Interviewer: The target is a peptidyl-prolyl cis-trans isomerase from Enterobacteriaceae: MSNSPPSDGKRYQEEFAKQKGVILSQGAYSRIDSLGEGKINDDDIVTVTIKEMLTDGTVINDMAAEDKVLAQKLKTYPPIFLAAIRRLENHGTVTIVIPAERAYGAEGRPPKIPPGATMVYSVSIIDAVAATPSA

The starting binder is a nanobody, numbered sequentially along its chain: QVQLQESGGGLVQPGGSLRLSCAASGRISRNYQESWFRQAPGKEREFVAVAFVPLGLPFYADSVQGRFTVSRDDAKNTVYLQMNSLKPEDTAVYYCAIYWSGEDGDEYDYWGQGTQVTVSS

Modelled complex:
Amino acid sequence: MSNSPPSDGKRYQEEFAKQKGVILSQGAYSRIDSLGEGKINDDDIVTVTIKEMLTDGTVINDMAAEDKVLAQKLKTYPPIFLAAIRRLENHGTVTIVIPAERAYGAEGRPPKIPPGATMVYSVSIIDAVAATPSA
Amino acid sequence: QVQLQESGGGLVQPGGSLRLSCAASGRISRNYQESWFRQAPGKEREFVAVAFVPLGLPFYADSVQGRFTVSRDDAKNTVYLQMNSLKPEDTAVYYCAIYWSGEDGDEYDYWGQGTQVTVSS
Repeated sequence: MSNSPPSDGKRYQEEFAKQKGVILSQGAYSRIDSLGEGKINDDDIVTVTIKEMLTDGTVINDMAAEDKVLAQKLKTYPPIFLAAIRRLENHGTVTIVIPAERAYGAEGRPPKIPPGATMVYSVSIIDAVAATPSA
Repeated sequence: QVQLQESGGGLVQPGGSLRLSCAASGRISRNYQESWFRQAPGKEREFVAVAFVPLGLPFYADSVQGRFTVSRDDAKNTVYLQMNSLKPEDTAVYYCAIYWSGEDGDEYDYWGQGTQVTVSS
């Protein structure tokens, strides 16, 4: 099963939560890794890449490695992601740790995501631009 | 053009389970969210769950957290809502929807016709 992980998901969360600058919001923890520069607004189209991992470092998805991005209005991101991304300015990066009950739950998503997995996400803002007003 | 078709609704007793499906046809960008909403008689439509594409990470309304599970089959362009431990207050028409924003600022809402779920003894 890979590396010697630091601990089970609960222990990982506890250690992450103790780090400077980590906040709890929407049932998940986030830490700004790089703030970025340039205010972003809820109505901006915010383009991101996301890296999805297990607590032992196993990579589940890596959008940047596949040259993929997600672009949508900031306010339309799911609440956990919205809360974390709002902490950044343009081009910033945030790490999000999501307990299993807010992620894939007791069932997980076999074969790659085990039952009860705490999930770790790294989200980078590629760009933020003002959206065209809705009609 | 995208069309969404829900199925799997029905009558079930409290404590029972149902599984809803939302099949999408037409051309769909992979950069979108697929959501479930519901509307009970006399109430406003409310958010139930979302499959956050491209990750598949689910998010739920507090009222269904722990009882409902959303999943997605990308090959079939189908989203599922597994509903367990159903309560009378879950009675509603359930809709699936796709919300999509382009980098040009255009916004799109595609909605299914809905499927009725009735939880009654």

How does it sit?

Designer: Its CDR2 lays F52, P54, L55 and L57 across a largely hydrophobic target patch that includes I50, M63, L70, P78, F81, Y104 and Y121. Binder Q33 hydrogen-bonds to target Q72, and binder Y99 rests against target T76. All structures and binding effects here are computed, and would take experiments to confirm.

Interviewer: Call that the reference until something beats it. Would swapping L to Y at position 57, S to L at 101 and G to M at 105 disrupt binding?

Designer: Yes, predicted binding is weaker. Binder L57 lay against target A103, Y104 and Y121, while the two CDR3 residues only grazed the surface. The variant has no reliable pose, so contacts cannot tell us which swap matters.

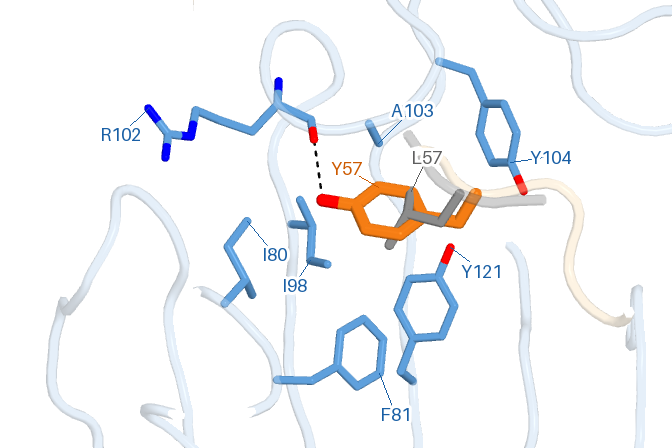
L to Y at position 57, old side chain gray and new orange, with target residues including A103, Y104 and Y121 in blue. The close-ups each come from a single predicted structure, whose polar contacts are dashed; some don't hold up in repeat predictions, and the text doesn't count them.

Interviewer: How should F to P at position 52 be ranked?

Designer: Below the reference in predicted binding. The ring touched target I50, L70, P78 and F81. No dependable pose emerges, but proline probably gives up that coverage and may distort CDR2.

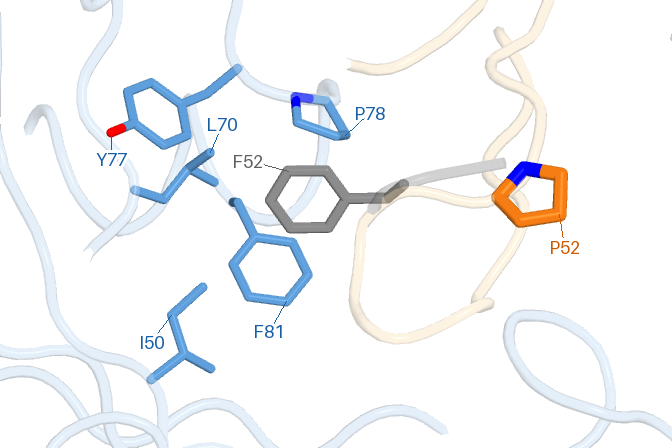
F to P at position 52, near target I50, L70, P78 and F81.

Interviewer: Is P to R at position 58 a gain, a loss or neutral?

Designer: A large predicted gain, and the new reference. Both residues merely brush target R102 and A103, so contacts don't explain it. Removing proline might let CDR2 settle differently.

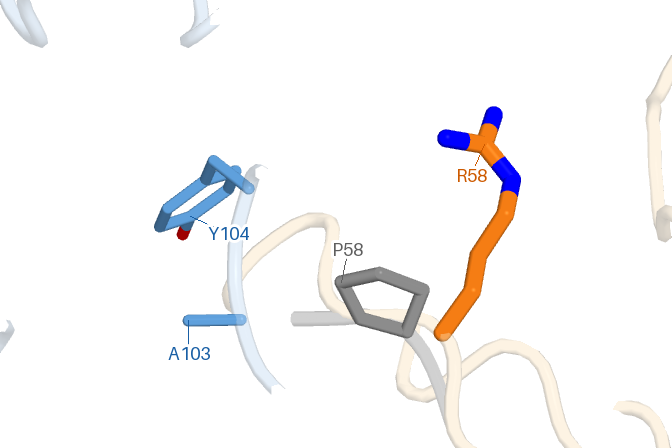
P to R at position 58, near target A103 and Y104.

Interviewer: Classify the effect on affinity of P to I at position 54, F to L at 59 and Y to F at 99.

Designer: Affinity-enhancing, as modelled, and all three carry forward. In CDR2, I54 reaches target M63 as well as L70, which the proline touched in the reference. Binder L59 keeps target F81 but releases P78 and I80. In CDR3, F99 meets target Q72 alongside T76. Binder F47 and V50 also close onto target P78, and binder L57 gains a backbone hydrogen bond to target Y104. The nonpolar surfaces may fit better, though no single swap can take credit.

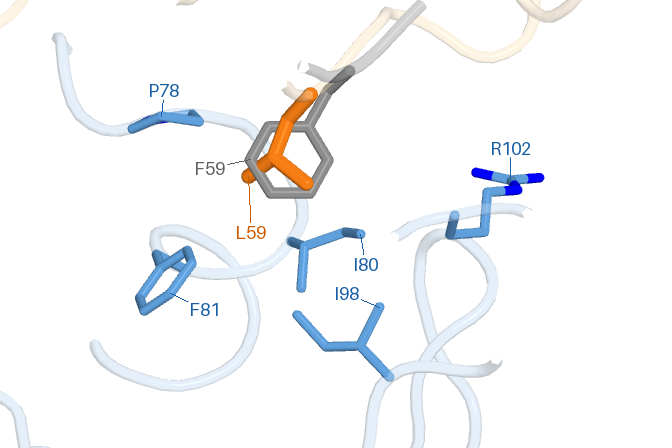
F to L at position 59, near target P78, I80 and F81.

Interviewer: Would F to T at position 99 disrupt binding?

Designer: Yes, binding is expected to weaken. Threonine still touches target Q72 and T76, but presumably covers them less well than a ring. Despite some new contacts elsewhere, binder F47 leaves target P78, and binder L57 loses its backbone bond.

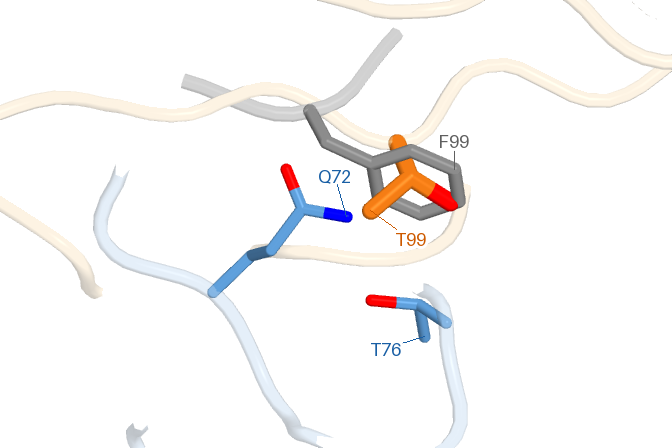
F to T at position 99, beside target Q72 and T76.

Interviewer: Where does S to R at position 101 rank?

Designer: About level with the reference in the predictions, so serine stays. Either CDR3 residue leans on target A71, and the added charge finds no evident partner.

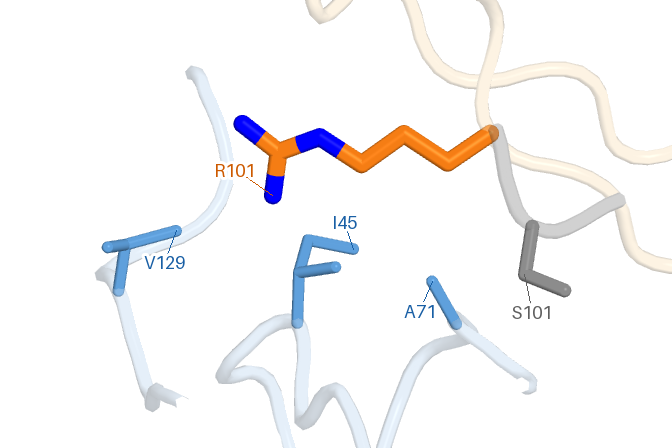
S to R at position 101, near target I45 and A71, with the old binder overlaid on the new pose.

Interviewer: Gain, loss or neutral for F to L at position 99, D to T at 106 and E to W at 107?

Designer: A computed loss. Within CDR3, T106 now reaches target S134, and W107 spreads from target I45 onto Q72 and K73. However, binder L99 gives up target Q72, and binder L57 loses its backbone bond. The added contacts apparently don't compensate.

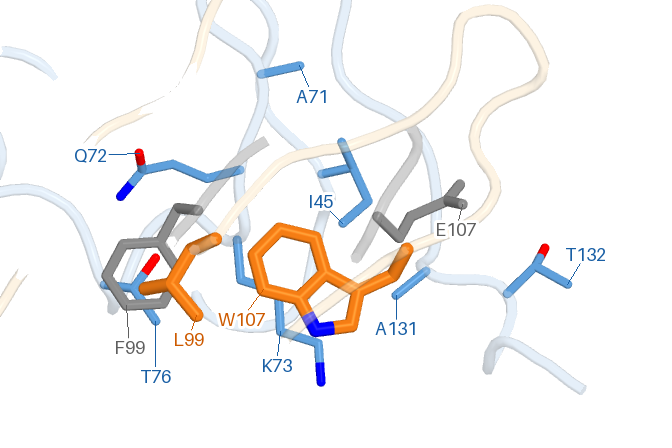
E to W at position 107 and F to L at 99, near target I45, Q72, K73 and T76.

Interviewer: How would you classify L to R at position 57?

Designer: Strongly affinity-reducing, by prediction. Leucine nestled among target F81, A103, Y104 and Y121. Arginine hydrogen-bonds to target Y121 and the R102 backbone, but leaves F81, and both binder positions 55 and 57 lose their backbone bonds to target Y104. A long, charged side chain seems poorly suited to these aromatic surroundings.

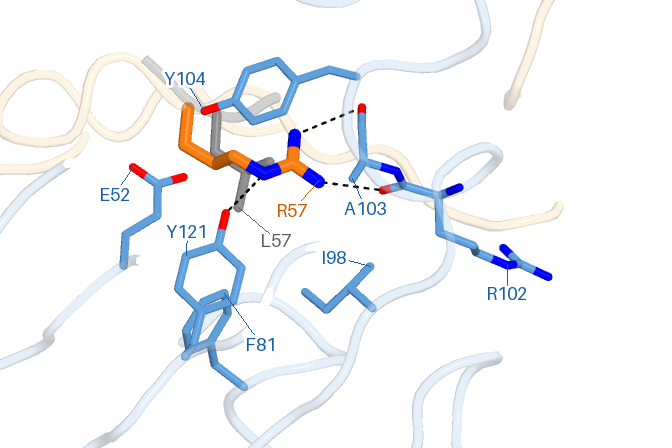
L to R at position 57, among target F81, R102, Y104 and Y121.

Interviewer: Would F to E at position 99 disrupt binding?

Designer: Yes, modelled binding suffers. Glutamate hardly reaches target Q72 and T76, where the ring lay. It probably prefers water and offers no comparable flat surface.

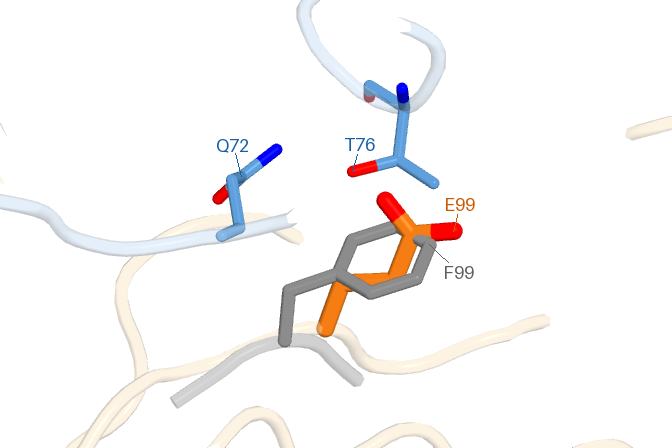
F to E at position 99, near target Q72 and T76.

Interviewer: Rank the variant with Q to H at position 33, F to V at 52 and L to E at 57.

Designer: Far below the reference, as computed. Binder Q33 bonded to target Q72, while binder F52 and L57 flanked target F81. Shrinking one hydrophobic residue and charging the other plausibly hurts, but there is no trustworthy pose, and the effects can't be separated.

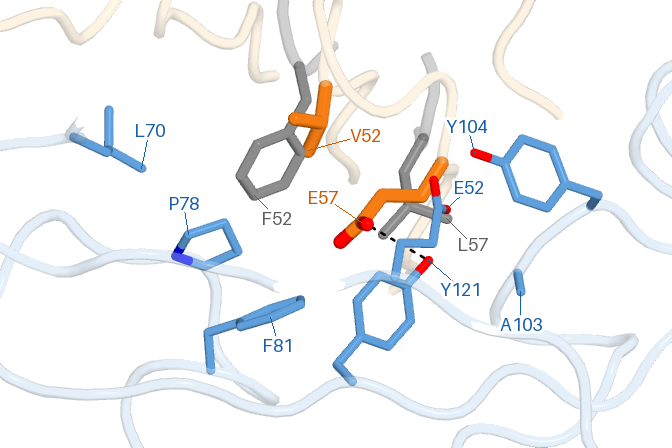
L to E at position 57 and F to V at 52, near target L70, P78, F81 and Y104.

Interviewer: What label does N to W at position 31 get?

Designer: Neutral for predicted binding, so asparagine stays. Both CDR1 residues lie against target K68, and the larger ring finds no further partner.

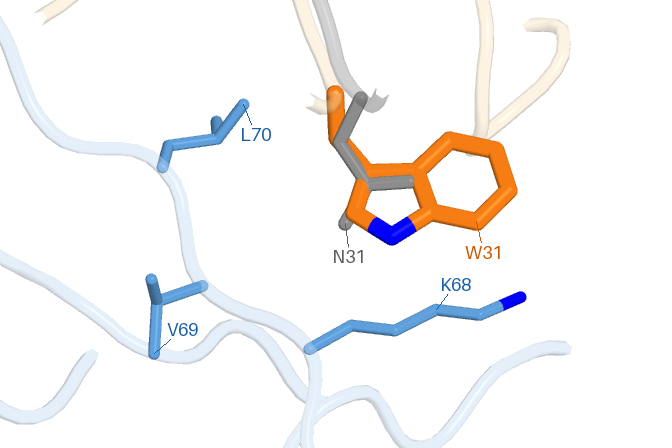
N to W at position 31, beside target K68, V69 and L70.

Interviewer: Classify Q to Y at position 33.

Designer: Affinity-reducing in the model. This CDR1 tyrosine keeps a hydrogen bond to target Q72, adds one to the T76 backbone, and touches L70 and P78. That looks favorable, but binder S101 and E107 come away from target A71 and I45, respectively. Accommodating the bulky ring may unsettle CDR3.

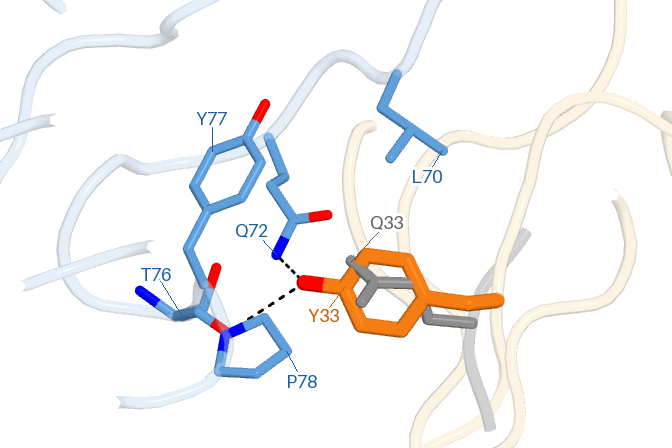
Q to Y at position 33, near target L70, Q72, T76 and P78.

Interviewer: Would F to W at position 52, F to Q at 99 and E to M at 107 disrupt binding?

Designer: Yes, predicted binding falls. Binder W52 adds target I50 and Y77, and binder M107 adds target Q72. But binder Q99 retains only target T76, and binder L57 again loses its backbone bond. Losing the ring at 99 could contribute, so tryptophan itself can't be judged.

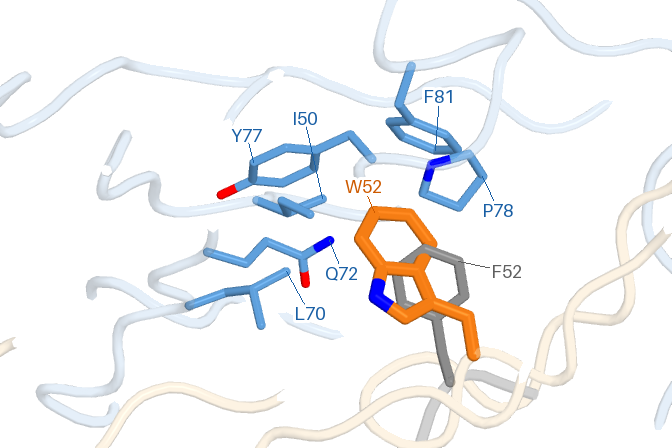
F to W at position 52, among target I50, L70, Y77, P78 and F81.

Interviewer: How should Q to L at position 33 be ranked?

Designer: Above the reference in predicted binding, so it takes over. Leucine trades the hydrogen bond to target Q72 for close contact with L70, Q72 and P78. Binder S101 also picks up target I45 as binder E107 releases it. Tyrosine reached that same patch, which suggests a moderately sized nonpolar side chain matters more here than hydrogen bonding.

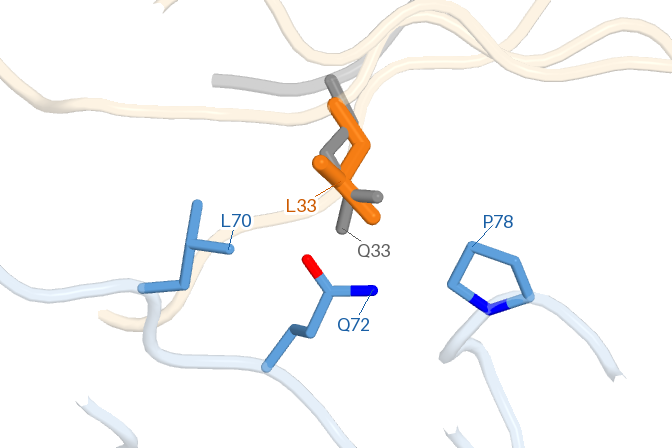
Q to L at position 33, beside target L70, Q72 and P78.

Interviewer: Gain, loss or neutral for R to Q at position 58, F to G at 99 and S to T at 101?

Designer: A large predicted loss. Binder Q58 removes a positive charge near target R109, but only skims the surface. Binder G99 abandons most of the ring's contact, and T101 loses the serine's backbone pairing with target A71. The salt bridge from binder E107 to target K73 also goes. CDR3 appears to loosen, though no swap is isolated.

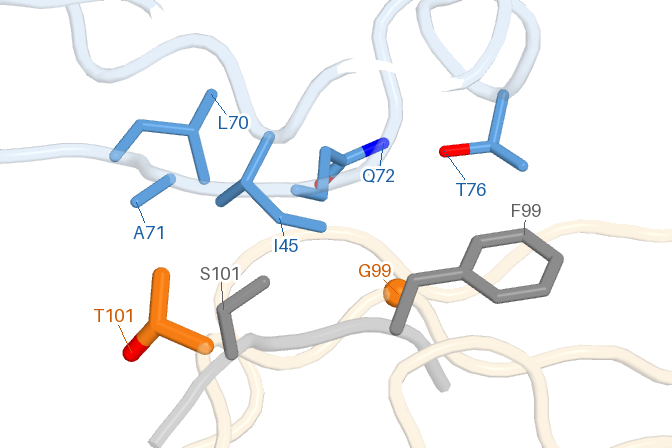
S to T at position 101 and F to G at 99, near target I45, A71, Q72 and T76.

Interviewer: Which design comes out best overall?

Designer: The one carrying L33, I54, R58, L59 and F99, with a confidently modelled interface and far better predicted binding than the start: QVQLQESGGGLVQPGGSLRLSCAASGRISRNYLESWFRQAPGKEREFVAVAFVILGLRLYADSVQGRFTVSRDDAKNTVYLQMNSLKPEDTAVYYCAIFWSGEDGDEYDYWGQGTQVTVSS

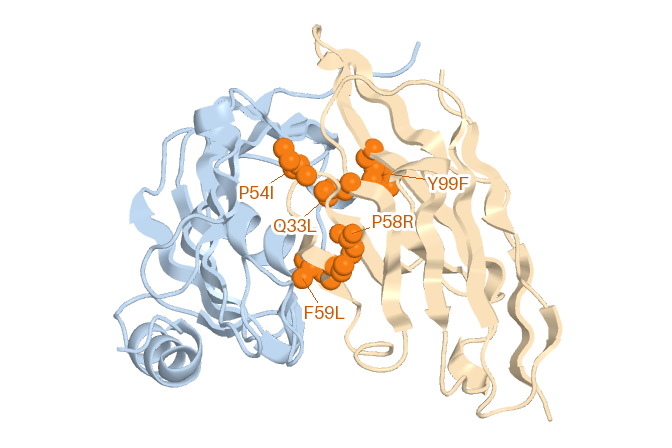
The final complex, target pale blue and binder pale orange, with side chains changed from the start as orange spheres.

Interviewer: What does this target want from a binder?

Designer: The predictions favor a hydrophobic CDR2, with aromatic F52 and aliphatic I54, L55, L57 and L59 covering the target around L70, F81 and Y104, secured by backbone hydrogen bonds. They prefer leucine at binder position 33, phenylalanine at 99 against target Q72 and T76, and, for unclear reasons, arginine over proline at binder position 58. Polar support comes from binder S101 pairing with the target A71 backbone, and from binder D62 and E107 forming salt bridges with target R102 and K73.

They disfavor charge at binder position 57, proline at 52, tyrosine at 33 and removing the ring at 99. Extra bulk at 31 or 101 brings no predicted benefit, and added contacts alone are a poor guide when existing ones are lost.